# Mutations in a nanobody designed against ZapA

A glutamate on a helix of the bacterial cell division protein ZapA lay at the center of the site, with two nanobody serines hydrogen-bonded to it and a tyrosine resting against it. No binding was measured: every structure and effect described here is a computed prediction.

Target, ZapA from the FCB group: MPPVDRRIVKVRILDREYSFASKGEEADAHIREVAHLVDEKMREVGRNARDATPLQAAVLAGLELVDELLRMQRDVSSVEEDISERTNRLTESLGQLFREVETD

Starting nanobody: QVQLVESGGGLVRTGGSLRLSCAASGSTRGILSMKWYRQAPGLQREWIATISINGVVYYASSVEGRFTGSRENEETVYLYLNNLEPEDTAVYYCEVVFVVGGPSYWGQGTQVTVSS

A model of the two together, with the target as the first chain:
Amino acid sequence: MPPVDRRIVKVRILDREYSFASKGEEADAHIREVAHLVDEKMREVGRNARDATPLQAAVLAGLELVDELLRMQRDVSSVEEDISERTNRLTESLGQLFREVETD
Amino acid sequence: QVQLVESGGGLVRTGGSLRLSCAASGSTRGILSMKWYRQAPGLQREWIATISINGVVYYASSVEGRFTGSRENEETVYLYLNNLEPEDTAVYYCEVVFVVGGPSYWGQGTQVTVSS
């Protein structure tokens, strides 16, 4: 039997390193792919929410990603235009909320 | 429903090159990444490369440096096979991965045969 489950894959998100257990090269690639996409989203929301902390960027990124996931799980035939409009409004509202929380 | 068509396989000499392509059609909204695998006779399917939606490519160590993946758009990717050896002989498959869960979609594969 091949050696199992001693692989550690390291990724960087907002210039910090994180380590994950991995089951092989394909899993390594998947972890790196997901981490890279999360990093991109966090940098994107951080630019839109000026001076957001890493934690605030992570929360915004998580909310946006989960919102997108939930919308993709619905019937989308008549919803494509609505999704775009709702996503824009949500992003703006969350950015404003974090600015208010940041000052408190 | 998604249909995948791999193409570009064939017979080449050792040291030769091929370009494989994979095209997705049908309900392709939400494709996140497209992956390449290969399967030689009597062996298990081997992961080769993952081409992310942002165009970044991740390779298996067995092919890194010789194979190059690229993404033309959300539905189409290529795999450039260079410096081919007889051990690269296999059926090459493409898989699409969606943002939302669900079944994997696979093509029928394209045969690559490398002669010595």

Residues are numbered sequentially along each chain, not by an antibody scheme. All mutations were in the nanobody, and target residues are marked as ZapA's. Each candidate was built from and compared with the current lead, initially the starting nanobody.

1. The first candidate had leucine in place of Arg29, isoleucine in place of Ser33, phenylalanine in place of Tyr58 and leucine in place of Tyr59. Ser33 had hydrogen-bonded to ZapA Glu33, and Tyr58 had lain against ZapA Ala29, Arg32 and Glu33; the other two contributed little contact. The set was computed to be strongly unfavorable. No reliable binding arrangement emerged, perhaps because hydroxyl groups near the glutamate were removed.

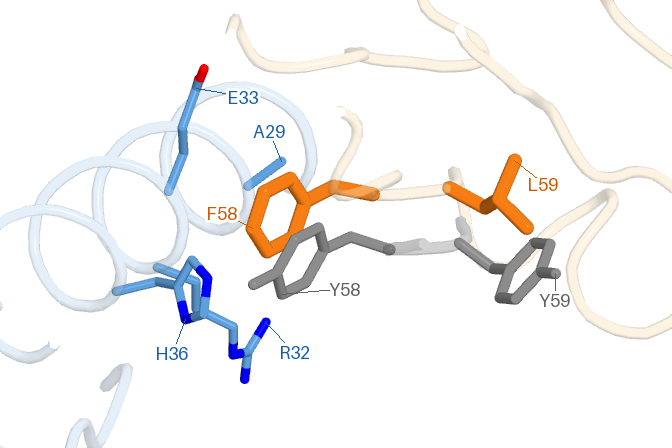
Phe58 and Leu59 with ZapA Ala29, Arg32, Glu33 and His36, with old side chains gray, new ones orange and target residues blue. Each close-up shows one of several predicted models, with close polar atoms joined by dashes; a bond that most other predictions lack is treated as absent in the text.

2. Alanine in place of Ile53, which grazed ZapA Glu33 and Leu37, accompanied proline in place of Tyr58. The computed effect was highly unfavorable, and the nanobody could not be placed with confidence. Proline lacks the broad aromatic face and may also have distorted the CDR2 strand.

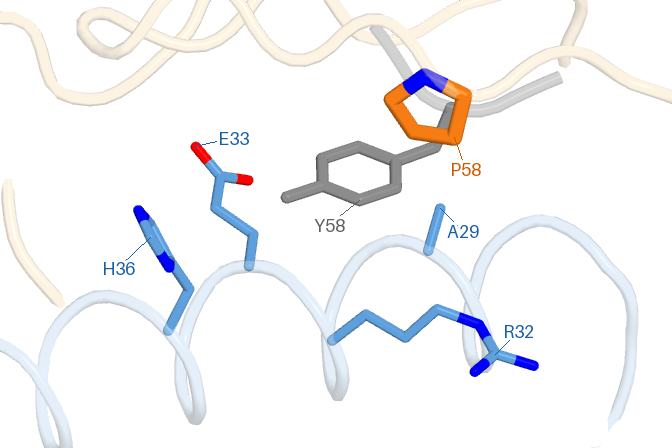
Pro58 with ZapA Ala29, Arg32, Glu33 and His36.

3. This candidate carried valine in place of Tyr58 and methionine in place of Val100, a CDR3 residue touching ZapA Leu69. It was computed to be very unfavorable, with no dependable complex. Valine was probably too short to cover the surface beneath the tyrosine.

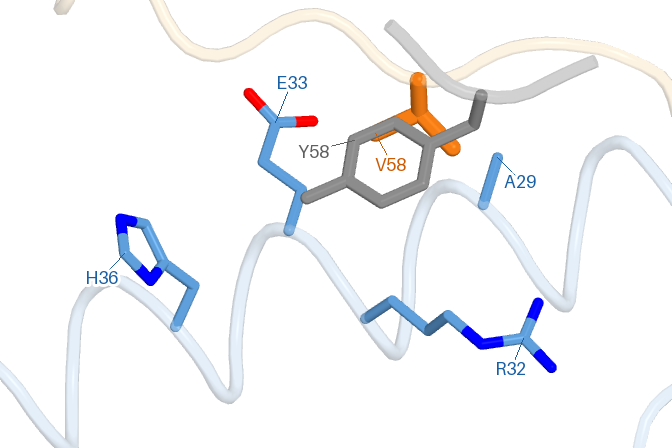
Val58 with ZapA Ala29, Arg32, Glu33 and His36.

4. Threonine in place of Ser33 and lysine in place of Tyr58 altered two partners of ZapA Glu33. Together they were computed to be strongly unfavorable, leaving the binding mode unresolved. Since threonine kept a hydroxyl, the missing ring was the likelier cause.

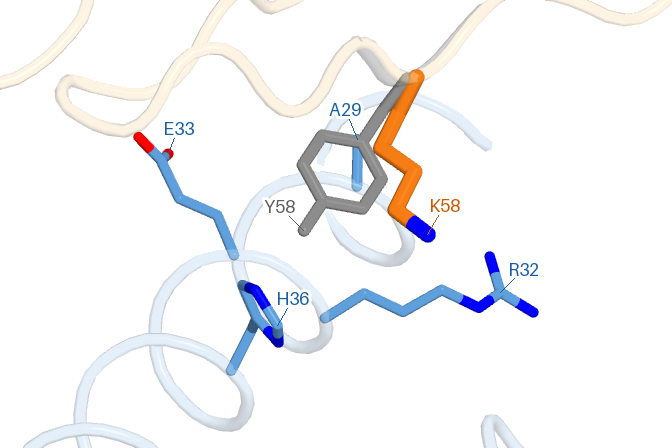
Lys58, laid onto the earlier pose, with ZapA Ala29, Arg32, Glu33 and His36.

5. The mutations were glycine in place of Ser33, aspartate in place of Asn54, lysine in place of Tyr58 and isoleucine in place of Val100. Asn54 had hydrogen-bonded to ZapA His36 and Glu40. The combination was computed to be highly unfavorable and gave no trustworthy pose. With four contacts altered, no single cause could be assigned.

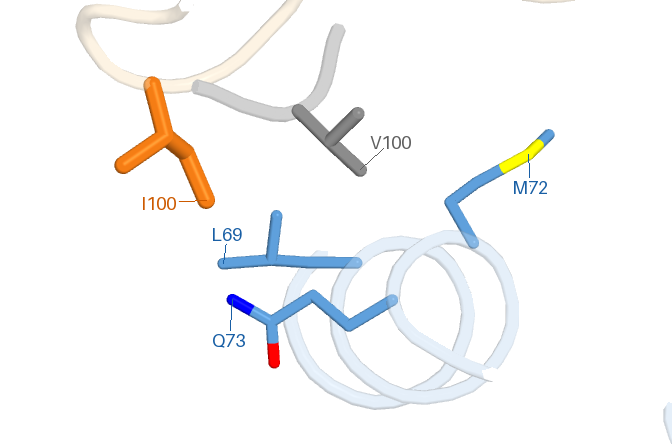
Ile100, laid onto the earlier pose, with ZapA Leu69, Met72 and Gln73.

6. Proline in place of Arg29, which lacked a steady contact, came with threonine in place of Val100, the neighbor of ZapA Leu69. The pair was computed to be about neutral, and the current lead stayed. Both new residues touched ZapA Val76, and Ile53 and Asn54 settled against ZapA Leu37, but Ser33 lost its hydrogen bond. Gains and losses apparently canceled.

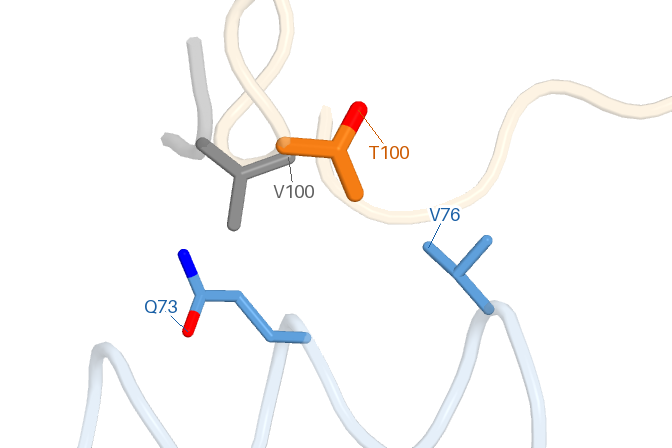
Thr100 with ZapA Gln73 and Val76, the old binder laid onto the new pose.

7. Lysine in place of Val99 and phenylalanine in place of Val100 changed two residues that had reached only ZapA Leu69, the first just marginally. This candidate was computed to be favorable and became the current lead. Lys99 formed a salt bridge with ZapA Glu68, while Phe100 covered ZapA Glu68, Leu69 and Met72. Charge pairing and greater nonpolar burial may both have helped.

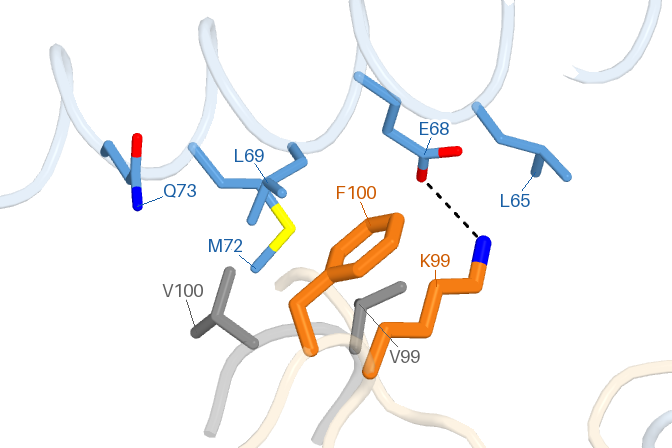
Lys99 and Phe100 with ZapA Leu65, Glu68, Leu69, Met72 and Gln73.

8. Arginine in place of Ser52, which hydrogen-bonded to ZapA Glu33, was combined with glycine in place of the salt-bridging Lys99. The result was computed to be very unfavorable. No convincing complex formed; glycine could not keep the bridge, and arginine may have been too large despite its complementary charge.

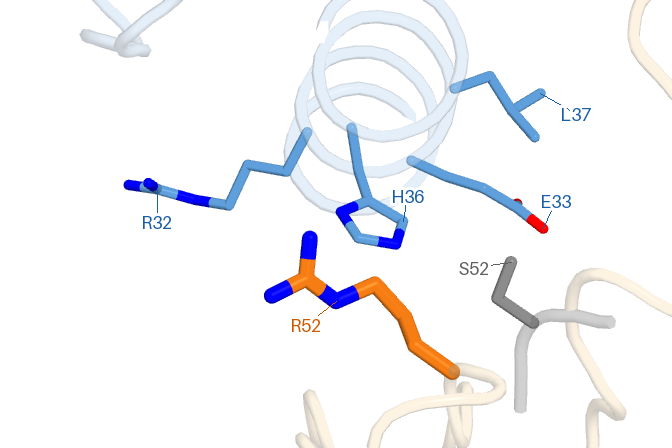
Arg52 with ZapA Arg32, Glu33, His36 and Leu37.

9. Threonine in place of Ser52 and aspartate in place of Asn54 changed the hydrogen-bonding partners of ZapA Glu33, His36 and Glu40. These modest substitutions were computed to be strongly unfavorable, and the placement became uncertain. An added methyl may have crowded position 52 while aspartate repelled ZapA Glu40.

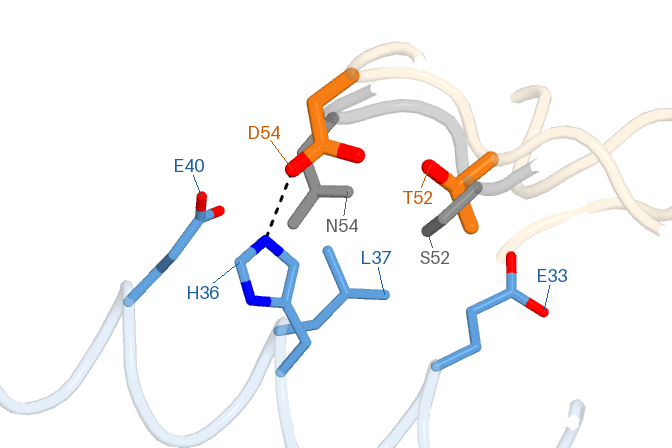
Thr52 and Asp54 with ZapA Glu33, His36, Leu37 and Glu40.

10. Serine in place of Tyr58 and arginine in place of Phe100 removed one ring from around ZapA Ala29 and another from around ZapA Leu69. The computed effect was highly unfavorable, without a credible pose. Polar side chains presumably replaced that packing poorly.

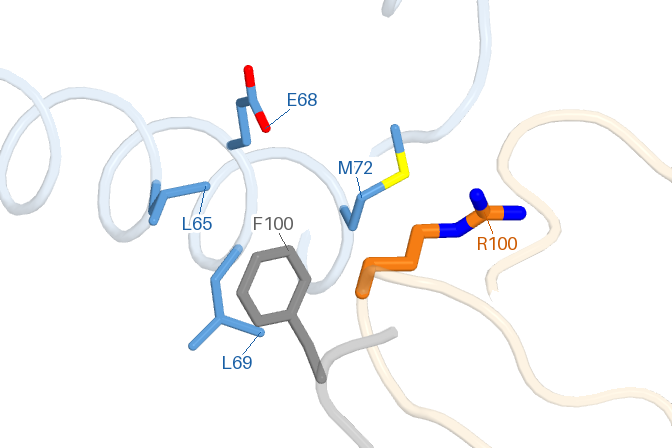
Arg100 with ZapA Leu65, Glu68, Leu69 and Met72.

11. This candidate had phenylalanine in place of Leu32, which touched ZapA Glu33, and tyrosine in place of Thr50, which brushed ZapA Ala29 and Glu33. It was computed to be unfavorable. Phe32 added contact with ZapA Leu37, and Tyr50 met ZapA Ala29, His30 and Glu33, but Ser52 lost its hydrogen bond. The extra bulk may have disturbed the fit around the glutamate.

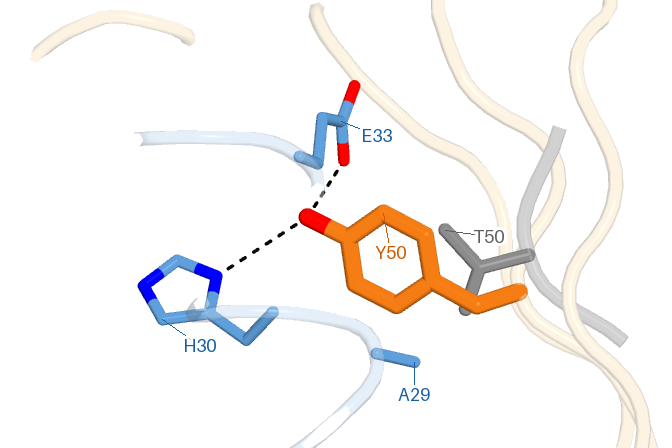
Tyr50 with ZapA Ala29, His30 and Glu33.

12. Aspartate in place of Gly30, Asn54 and Phe100 was joined by glutamate in place of Leu32. Gly30 had lightly touched ZapA Met72, and the other three each contacted a ZapA glutamate. The set was computed to be very unfavorable. No reliable arrangement was found, consistent with repulsion from an already acidic surface.

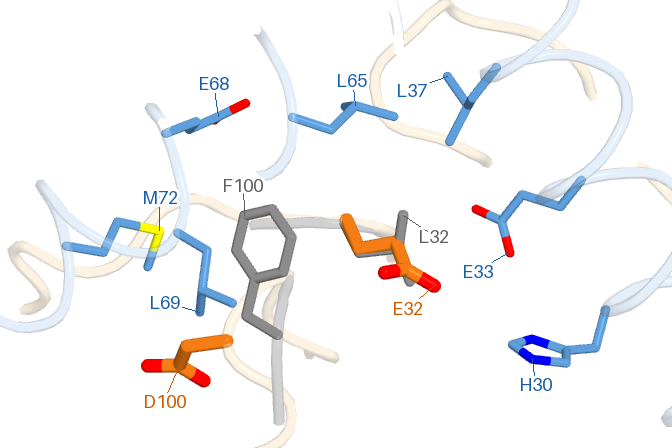
Glu32 and Asp100, laid onto the earlier pose, with ZapA His30, Glu33, Leu37, Leu65, Glu68, Leu69 and Met72.

13. Tyrosine in place of Leu32 and aspartate in place of Asn54 affected contacts with ZapA Glu33, His36 and Glu40. The pair was computed to be unfavorable. Tyr32 rested on ZapA Leu37 instead of Glu33, and Lys99 gained contact with ZapA Met72. Asp54 kept the bond to ZapA His36 but not to Glu40, plausibly because like charges repel.

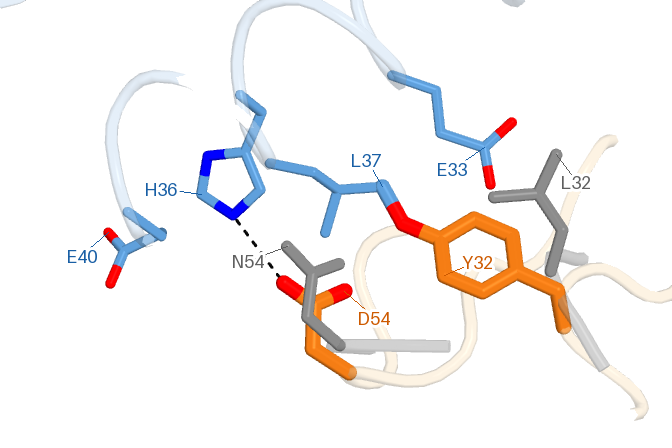
Tyr32 and Asp54 with ZapA Glu33, His36, Leu37 and Glu40.

14. Arginine in place of Ser52, beside ZapA Glu33, was paired with asparagine in place of Phe100, which covered ZapA Leu69 and Met72. This was computed to be strongly unfavorable, and the complex was poorly defined. Crowding at one position and lost nonpolar contact at the other were both possible causes.

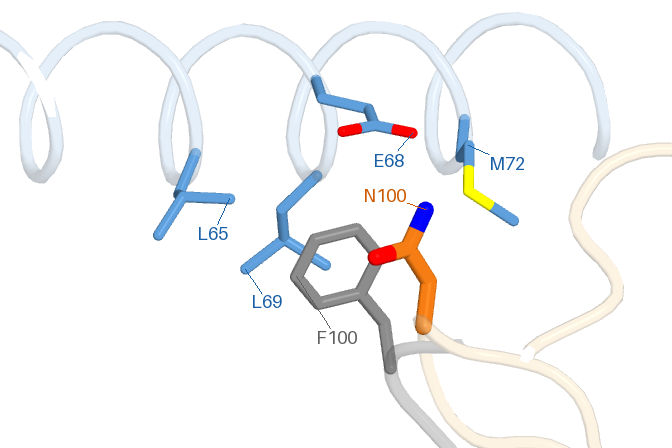
Asn100, laid onto the earlier pose, with ZapA Leu65, Glu68, Leu69 and Met72.

15. Arginine in place of Ser52 and leucine in place of Tyr58 changed two CDR2 residues flanking ZapA Glu33. They were computed to be highly unfavorable, with no settled placement. The result suggested that shape mattered here more than simply supplying positive charge or a hydrophobic group.

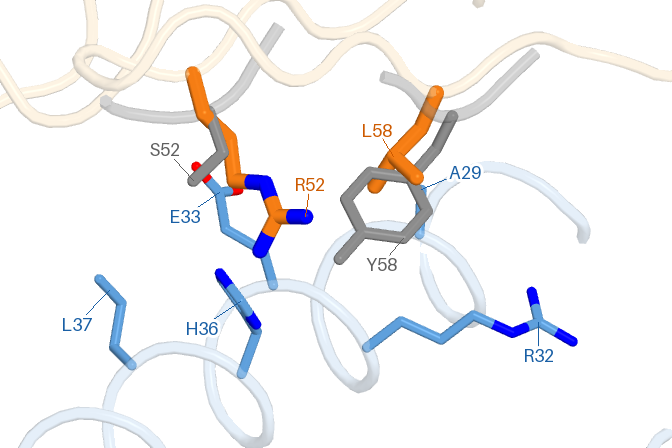
Arg52 and Leu58 with ZapA Ala29, Arg32, Glu33, His36 and Leu37.

16. Proline in place of both Ser52 and Lys99 removed the partners of ZapA Glu33 and Glu68. The computed outcome was very unfavorable, and no dependable pose remained. Proline could make neither polar interaction and may have reshaped both loops.

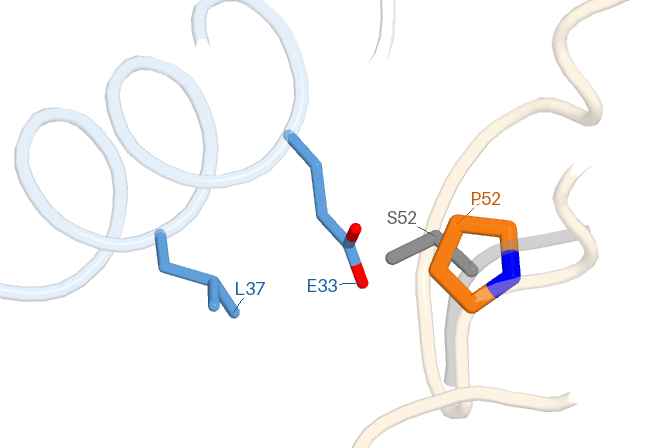
Pro52 with ZapA Glu33 and Leu37.

17. Four residues around ZapA Glu33 changed: arginine in place of Leu32, lysine in place of Ser33, tryptophan in place of Ser52 and lysine in place of Tyr58. Ser33 by then only grazed the glutamate. The candidate was computed to be strongly unfavorable and could not be positioned reliably. So many long side chains probably overfilled the space.

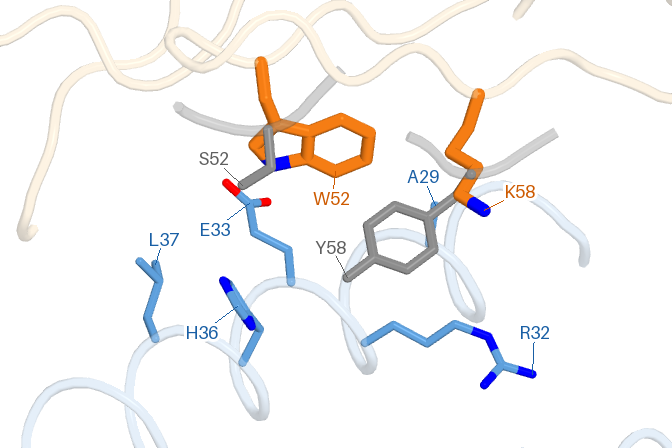
Trp52 and Lys58 with ZapA Ala29, Arg32, Glu33, His36 and Leu37.

18. Phenylalanine in place of Leu32, which touched ZapA Glu33, came with tryptophan in place of Ile53, which had no steady contact. The pair was computed to be favorable and became the current lead. Phe32 and Lys99 reached ZapA Leu37, while Trp53 spread across ZapA His36, Leu37 and Glu40. Phe32 had also appeared in unfavorable candidate 11, suggesting that Trp53 was the more suitable companion, although neither mutation was tested alone.

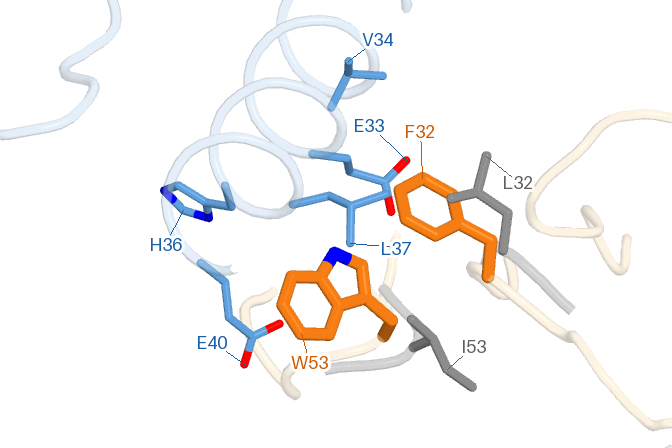
Phe32 and Trp53 with ZapA Glu33, Val34, His36, Leu37 and Glu40.

19. The mutations were tyrosine in place of Gly30, serine in place of Asn54, leucine in place of Gly102 and arginine in place of Pro103. Gly30 had skimmed ZapA Met72, Asn54 had bonded to ZapA His36, and the other two lacked steady contacts. The set was computed to be favorable and was carried forward. Tyr30 lay against ZapA Met72, Asp75 and Val76 and hydrogen-bonded to the aspartate, while Ser54 preserved the histidine bond. Leu102 met ZapA Leu69, Met72 and Gln73, and Arg103 touched ZapA Val76 and formed a salt bridge with ZapA Glu80. At ZapA Glu33, Trp53 gained packing and hydrogen bonds, Ser52 lost its bond and Thr50 lost contact. Broader coverage of the second helix probably outweighed those losses.

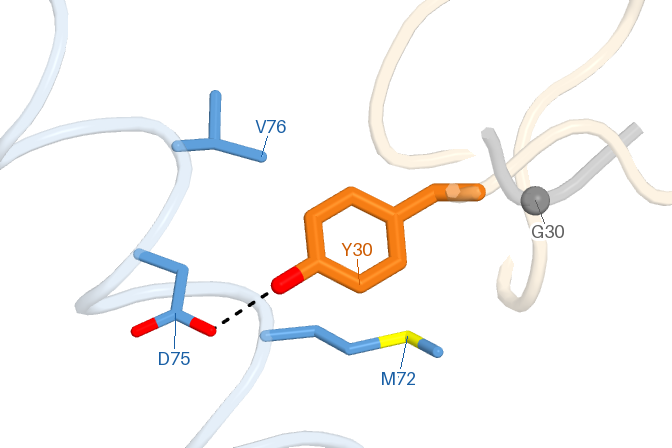
Tyr30 with ZapA Met72, Asp75 and Val76.

Candidate 19, which retained the mutations of candidates 7 and 18, was the best overall. It was computed to be far more favorable than the start, with moderate confidence in its interface.

Final nanobody: QVQLVESGGGLVRTGGSLRLSCAASGSTRYIFSMKWYRQAPGLQREWIATISWSGVVYYASSVEGRFTGSRENEETVYLYLNNLEPEDTAVYYCEVVFKFGLRSYWGQGTQVTVSS

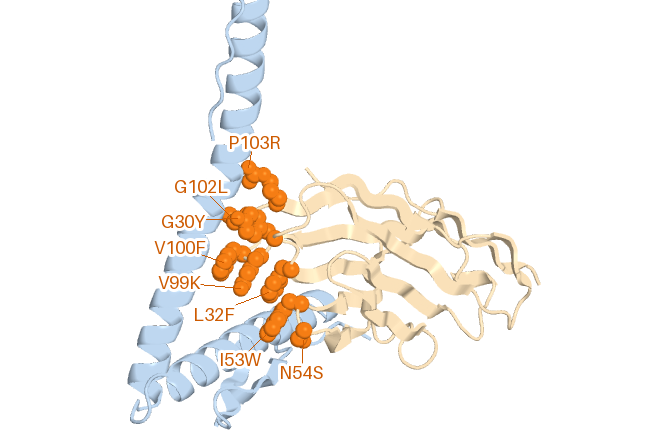
The final complex, with ZapA pale blue, the nanobody pale orange and side chains differing from the start as orange spheres.

The predictions favored a binder spanning two ZapA helices. On the first, unchanged Lys35, Tyr37, Trp47 and Ser61 engaged ZapA Glu25 and Glu26. Around ZapA Glu33, the models preferred small serines at 33 and 52 and tyrosine at 58; every candidate replacing one of these lost its pose, though always alongside other mutations. Aromatic rings at 32 and 53 together covered ZapA Leu37, and a neutral polar residue at 54 suited ZapA His36.

On the second helix, the predictions favored Tyr30, Phe100 and Leu102 over the nonpolar strip of ZapA Leu69, Met72 and Val76, with Lys99 and Arg103 pairing with ZapA Glu68 and Glu80. They argued against acidic residues facing these glutamate-rich helices, prolines at CDR2 or CDR3 contacts, and bulky side chains at 50 or 52.